Q: How does a binder grip a surface where exposed aromatic rings lie among lysines and arginines, whose side chains are greasy along their length but charged at the tip? The target is a MADF domain-containing protein from butterflies (Papilionoidea).

Target sequence: MAKWSEDKTIKFVSEYVVHKCLWNFKNHLYKNKQARHSSYTAIKEAMDIPGLDVNAVITEIKNIRSTYSQEVKKINDSMKSGAGADSIYRPSVKWFDILHDVLRSVNLENRRRVIWYDFFLT

Starting minibinder, 90 residues: MTETLTAEVRVGGRRYRLSVRVPRRRARRMRRILRRAARYVRAALAAEDLLEFGEALERAVDYLEDLEDEAWDAFWRIMSRRLERVERAQ

Co-folded model of the target and the binder:
Amino acid sequence: MAKWSEDKTIKFVSEYVVHKCLWNFKNHLYKNKQARHSSYTAIKEAMDIPGLDVNAVITEIKNIRSTYSQEVKKINDSMKSGAGADSIYRPSVKWFDILHDVLRSVNLENRRRVIWYDFFLT
Amino acid sequence: MTETLTAEVRVGGRRYRLSVRVPRRRARRMRRILRRAARYVRAALAAEDLLEFGEALERAVDYLEDLEDEAWDAFWRIMSRRLERVERAQ
Repeated sequence: MAKWSEDKTIKFVSEYVVHKCLWNFKNHLYKNKQARHSSYTAIKEAMDIPGLDVNAVITEIKNIRSTYSQEVKKINDSMKSGAGADSIYRPSVKWFDILHDVLRSVNLENRRRVIWYDFFLT
Repeated sequence: MTETLTAEVRVGGRRYRLSVRVPRRRARRMRRILRRAARYVRAALAAEDLLEFGEALERAVDYLEDLEDEAWDAFWRIMSRRLERVERAQ
């Protein structure tokens, strides 16, 4: 989001990842609309930004997830070039690792798409 | 007073249908939502691994979270069956 500082965006992602029902489709509350709404409200309150409403929180989550997916695609594309480990694309957005850490825990059983990134980061 | 909308997607020779009851005044908006969600629903139903499924499902949920409870439950029954198949294939 162009309006937010980097620190605010990091805070937003940090609050988002606390609410497993908003991203962990294996979480028993993922399909619970009341739990999802409570989570959106909690994120809004934690951000404490004047004028921020639940719809804006939902929109920002969508933007964050879209950007995350684009960054993962860049990583995957950079591996197709046959480049060595030192030339693999590294995301520049500061919140990437925060979100990636929780999403990889959901997706660790799919080792073909994400494990190479985690391997090179260690 | 109410209108029943039907959305359908086809994946791998299978047809999946969702019926959504909405007040007549909301029908145009709901049709647009169902059309926009269809791409992600197809992607979720075609997903071969948990990463693909999760990314597509989250996008579909972004559009479909406003469904009334009956339609939401029906949507989730479809998604849960696909999730089970994806998990077995892992």

A: It has to balance covering nonpolar surface with accommodating charge. All structures and binding outcomes here are computer predictions, not measurements. Each mutant is compared with the parent sequence, the best binder so far.

Q: Take the binder's Leu57→Trp and Gln90→Tyr. Leu57 rests on target Phe25 and Tyr30, while Gln90 grazes target Glu109.

A: The mutant ranks worse. The binder shifts, Tyr90 meets target Arg111 and Arg112, and Trp57 only brushes Tyr30. Tryptophan may be too bulky here, though either substitution could be responsible.

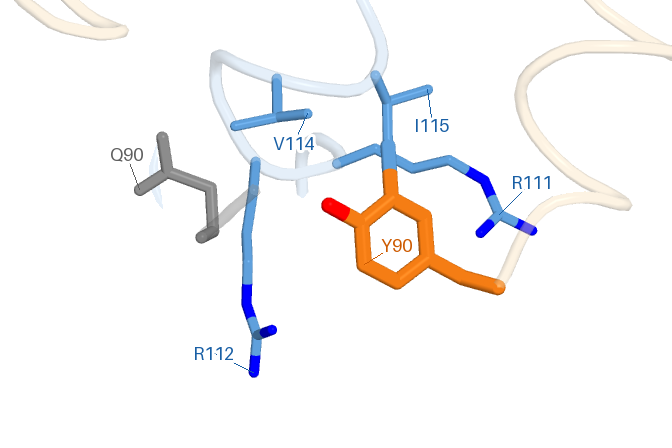
Gln90→Tyr near target Arg111 and Arg112, with the old side chain gray, the new one orange and target residues blue. Each close-up shows one of several predicted models, with close polar atoms joined by dashes; the discussion ignores those that don't recur across predictions.

Q: Binder Val61 touches target Tyr30. What about Val61→Gln?

A: It is expected to hurt. Gln61 lies against target Arg36 instead, probably leaving the ring without a useful nonpolar partner.

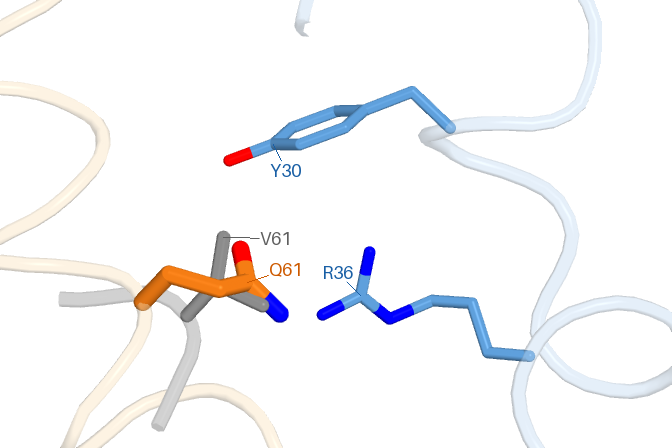
Val61→Gln with target Tyr30 and Arg36.

Q: And Leu51→Gln with Glu65→Val? Leu51 contacts target Asn107 and Arg113; Glu65 forms a salt bridge with target Arg36 and a hydrogen bond with Tyr40.

A: Predicted binding is weaker. The pose moves, and both new residues make only glancing contact. Valine cannot supply either polar bond, a plausible cause.

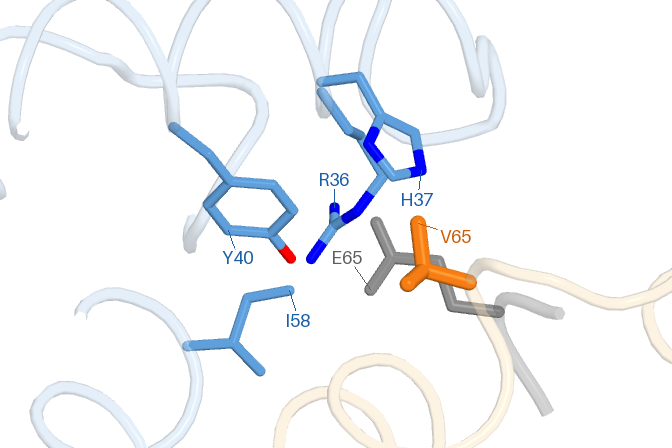
Glu65→Val with target Arg36, His37 and Tyr40.

Q: Next are Arg29→Leu, at a position with no lasting target contact, and Val61→Ile, over target Tyr30.

A: This ranks worse. Leu29 stays off the interface and Ile61 still touches Tyr30, so the contacts offer no clear explanation.

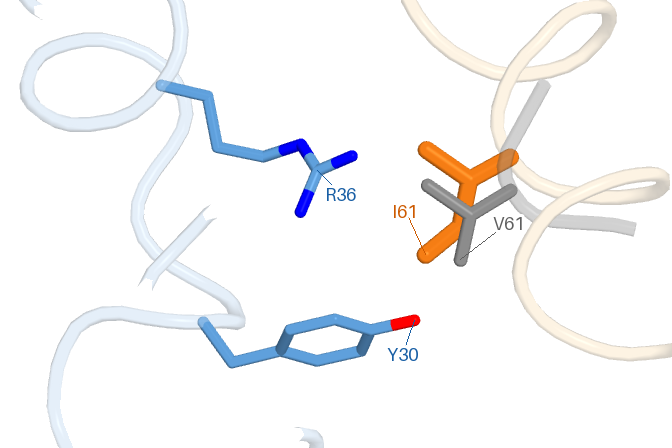
Val61→Ile with target Tyr30 and Arg36.

Q: What about Leu57→Glu with Tyr63→Val? Leu57 covers target Phe25 and Tyr30; Tyr63 has no steady target partner.

A: The pair ranks far worse, with no reliable placement of the binder. Burying a charge against those rings is probably costly, although Val63 may contribute.

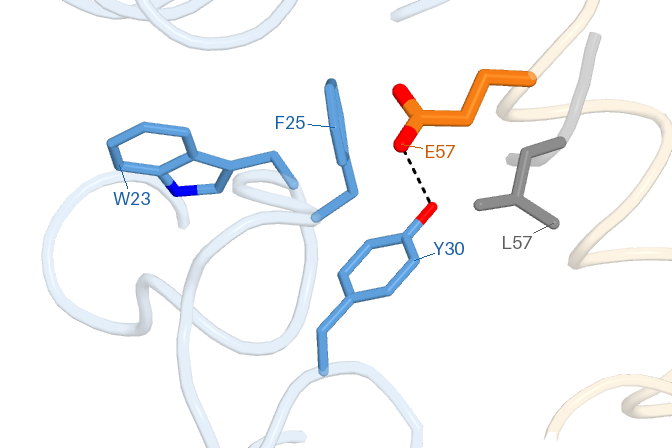
Leu57→Glu with target Trp23, Phe25 and Tyr30.

Q: Consider Leu67→Tyr and Trp72→Ala. Leu67's backbone hydrogen-bonds to target Lys33. Trp72 lies against target Lys31 and Lys33 and hydrogen-bonds to Lys31's backbone.

A: Together they are expected to hurt. In a shifted pose, Tyr67 keeps the backbone bond, but Ala72 loses touch with the target. The missing indole ring is the likelier cause.

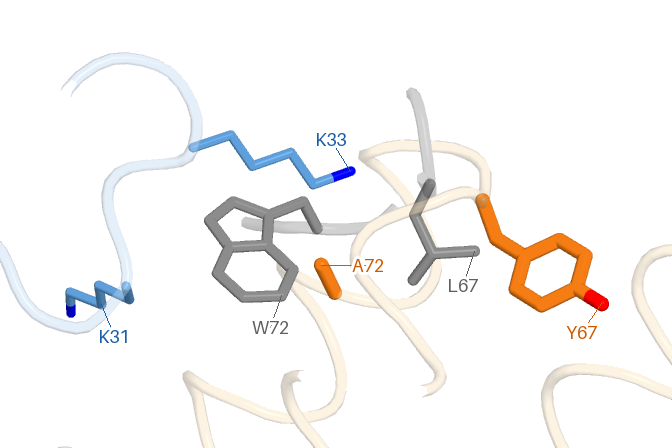
Trp72→Ala and Leu67→Tyr with target Lys31 and Lys33.

Q: And Trp72→Tyr alone, between the same target lysines?

A: It ranks far worse, and the predicted complex becomes uncertain. Aromatic character alone seems insufficient: tryptophan offers both a broad face for the lysine chains and an NH for the backbone carbonyl.

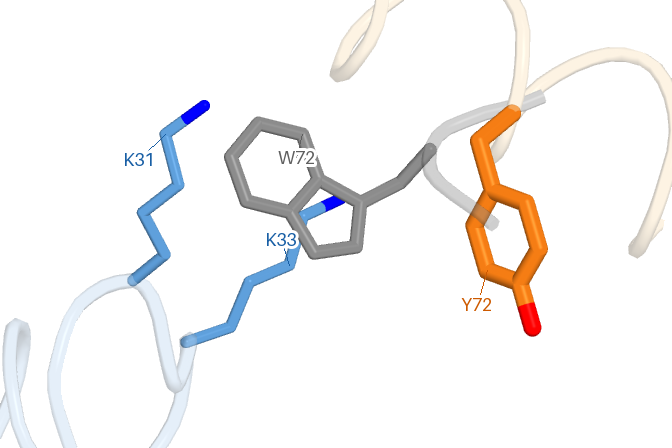
Trp72→Tyr with target Lys31 and Lys33.

Q: Binder Arg59 makes no stable target contact. How does Arg59→Tyr fare?

A: The mutant is predicted to bind more weakly. Tyr59 reaches target Ser69, while binder Leu50 loses target Lys26. The cause is unclear, but an added contact need not be a gain.

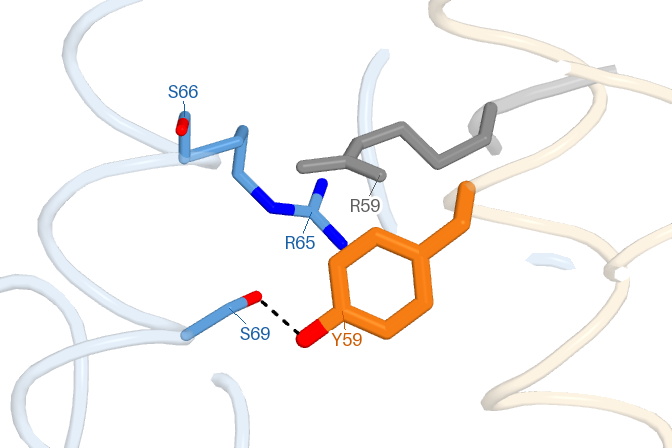
Arg59→Tyr with target Arg65, Ser66 and Ser69.

Q: Now Asp49→Val with Leu83→Asn. Asp49 hydrogen-bonds to target Asn110 and pairs with Arg113; Leu83 leans on target Phe25.

A: This ranks far worse, without a dependable binding arrangement. One substitution removes a charge pair and the other puts a polar group by a hydrophobic ring; either might be to blame.

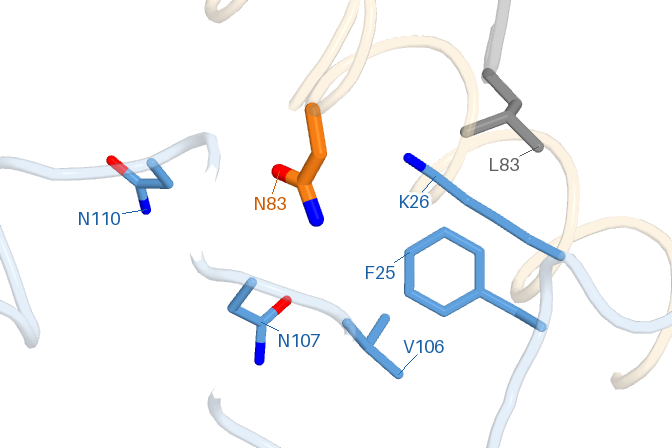
Leu83→Asn overlaid on the parent's pose, near target Phe25, Lys26 and Asn110.

Q: What about Glu55→Asp and Glu87→Lys? Glu55 has no steady partner, and Glu87 forms a salt bridge with target Lys26.

A: The ranking is essentially unchanged, so the parent sequence stays. Asp55 remains free and Lys87 lies against Lys26. The bridge may be dispensable, or offset as the binder shifts and its Ser80 hydrogen-bonds to target Lys31.

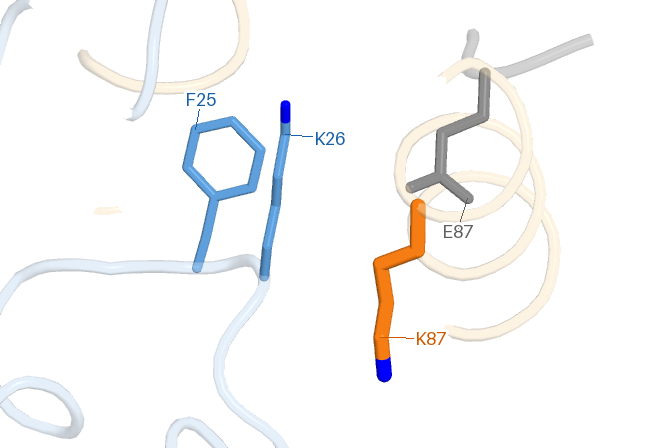
Glu87→Lys with target Phe25 and Lys26, the old binder overlaid on the new pose.

Q: Take Leu50→Glu with Val61→Leu. Leu50 touches target Phe25, Lys26 and Glu109; Val61 touches target Tyr30.

A: Binding is predicted to weaken. Leu61 keeps Tyr30 and Glu50 meets target Phe25 and Asn107, but the pose changes and binder Leu83 leaves Phe25. That ring may suit a charged neighbor poorly, though neither substitution is isolated.

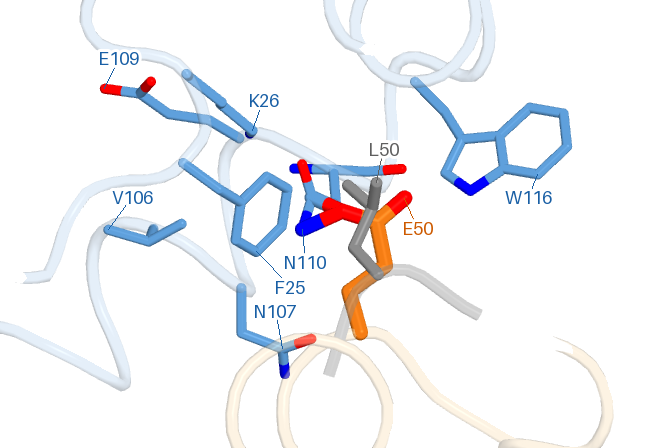
Leu50→Glu with target Phe25, Lys26 and Asn107.

Q: And Leu51→Glu, beside target Asn107 and Arg113, with Trp72→Tyr, between target Lys31 and Lys33?

A: It ranks far worse, with no trustworthy pose. Tyr72 does this alone, so little can be learned about Glu51.

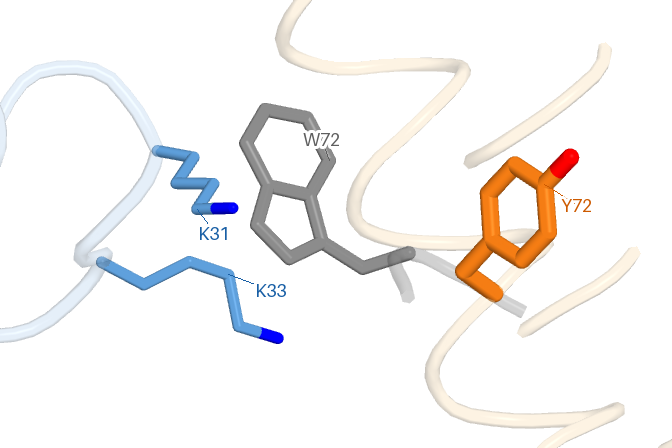
Trp72→Tyr overlaid on the parent's pose, with target Lys31 and Lys33.

Q: Suppose Trp72→Tyr, at those lysines, comes with Val11→Ala, on a binder strand without steady target contact.

A: Again the ranking is far worse and the placement uncertain. Ala11 does not compensate for losing tryptophan.

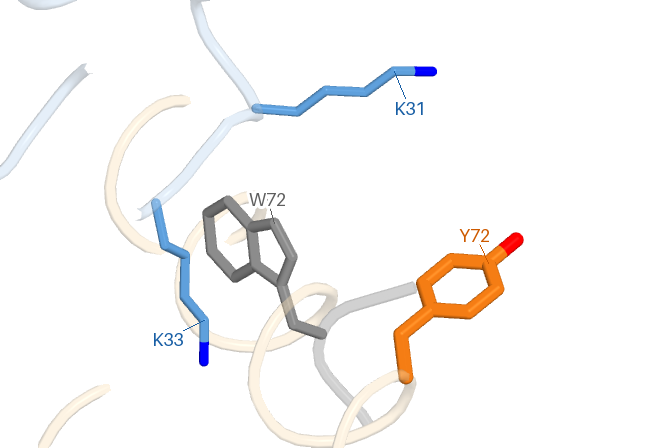
Trp72→Tyr beside target Lys31 and Lys33, superimposed on the parent's pose.

Q: Binder Trp76 rests against target Tyr30 and Lys31. What does Trp76→Met do?

A: It is expected to help, and this mutant becomes the parent sequence. Met76 keeps both partners as the binder shifts, bringing its Glu58 against Tyr30 and its Arg59 near target Arg65. A slimmer, flexible side chain may let the helices settle more comfortably.

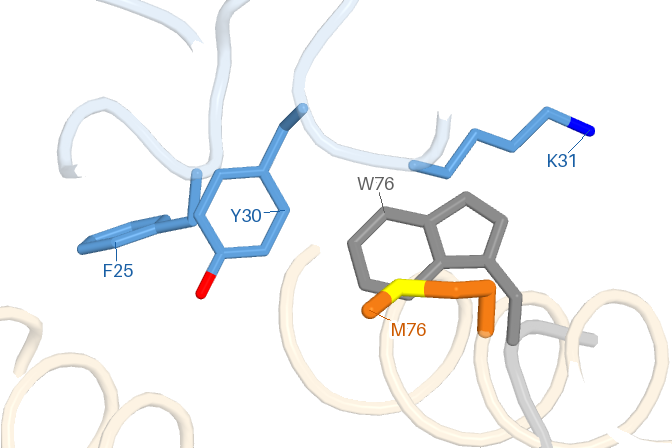
Trp76→Met with target Phe25, Tyr30 and Lys31.

Q: Next are Phe53→Trp and Glu65→Leu. Phe53 contacts target Phe25, and Glu65 bonds with target Arg36 and Tyr40.

A: The mutant ranks far worse. Trp53 retains Phe25, but binder Leu57 loses it. Leu65 touches target Lys33, Arg36 and Tyr40 without the polar bonds. Both crowding and loss of the carboxylate could matter.

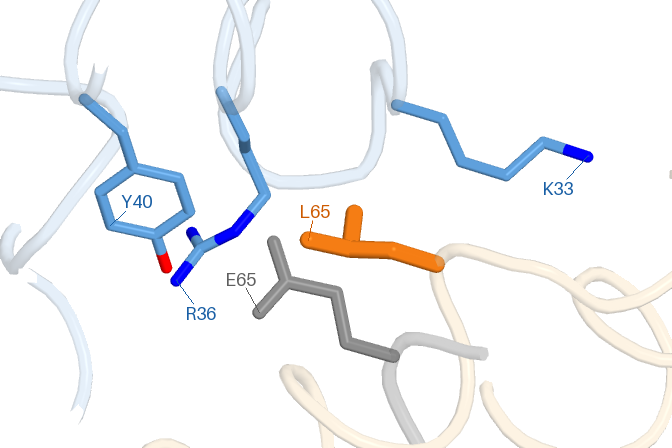
Glu65→Leu with target Lys33, Arg36 and Tyr40.

Q: What about Arg59→His with Glu87→Tyr? Arg59 sits near the like charge of target Arg65, and Glu87 pairs with target Lys26.

A: Much weaker binding is predicted. The pose shifts, His59 has no steady partner, and Tyr87 merely skims Lys26. Since the Lys87 mutant tolerates losing that bridge, the contacts do not readily explain the drop.

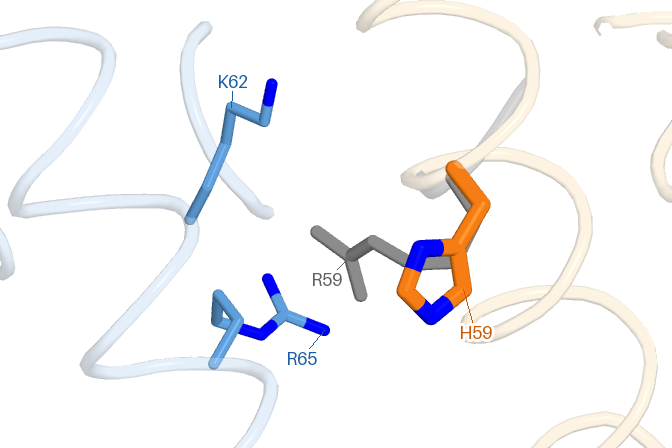
Arg59→His with target Lys62 and Arg65.

Q: Consider Asp62→Phe and Arg82→Lys. Binder Asp62 touches target Lys62; Arg82 has no lasting target contact.

A: This ranks better, and both substitutions enter the parent sequence. Phe62 lies against target Ile61, Lys62 and Arg65, and binder Arg59 is no longer close to Arg65. The ring plausibly covers nonpolar surface that aspartate cannot, although Lys82, still off the interface, may contribute.

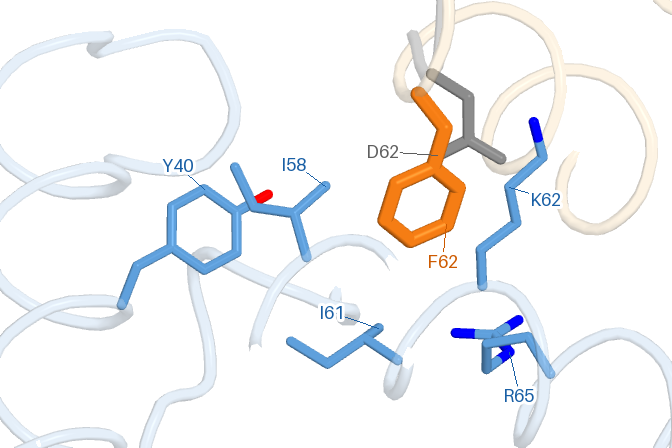
Asp62→Phe with target Ile58, Ile61, Lys62 and Arg65.

Q: And Leu51→Ala with Val86→Leu? Leu51 now only grazes target Asn107, and Val86 has no steady target partner.

A: Tighter binding is predicted, and both are kept. Ala51 still grazes Asn107, Leu86 makes no steady contact, and binder Glu87 loses its bridge to target Lys26. Alanine and leucine both favor helices, but the contacts do not explain the gain.

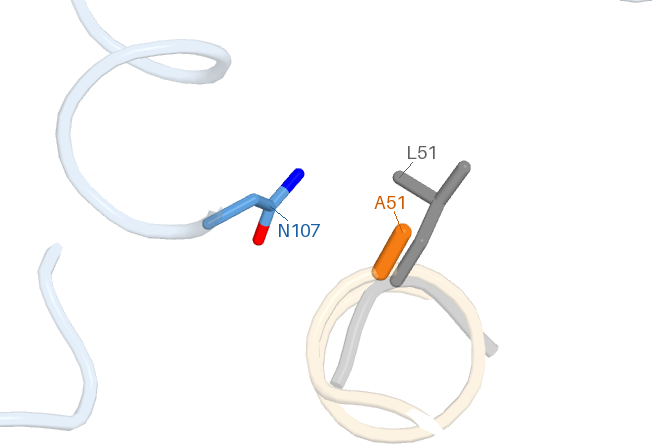
Leu51→Ala with target Asn107.

Q: Which design is best overall?

A: That last mutant, carrying Leu51→Ala, Asp62→Phe, Trp76→Met, Arg82→Lys and Val86→Leu. It ranks far better than the start, with a confidently predicted interface.

Final sequence: MTETLTAEVRVGGRRYRLSVRVPRRRARRMRRILRRAARYVRAALAAEDLAEFGEALERAVFYLEDLEDEAWDAFMRIMSRKLERLERAQ

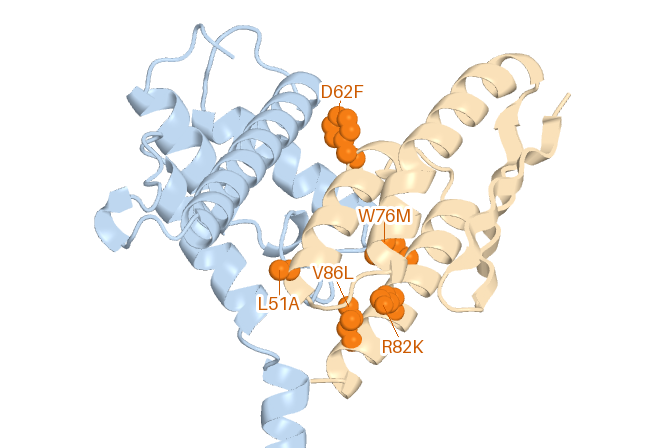
The final complex, with the target pale blue, the binder pale orange and side chains that differ from the start as orange spheres.

Q: What does this target want from a binder?

A: The predictions favor nonpolar cover for its exposed rings: binder Leu50, Phe53, Leu57 and Leu83 around target Phe25, and Leu57, Val61 and Met76 around target Tyr30. Binder Phe62 extends that cover, lying against target Ile58 and Lys62 in the final model. The clearest requirement is Trp72, between target Lys31 and Lys33.

Acidic side chains suit the basic surroundings: binder Glu65 engages target Arg36 and Tyr40, Glu58 pairs with target Arg65, and Asp69 with target Lys33, though the latter two are never varied.

The predictions argue against replacing Trp72 or putting glutamine at binder position 61. Less directly, since these substitutions come in pairs, they discourage polar groups or extra bulk around target Phe25 and nonpolar replacements for binder Glu65.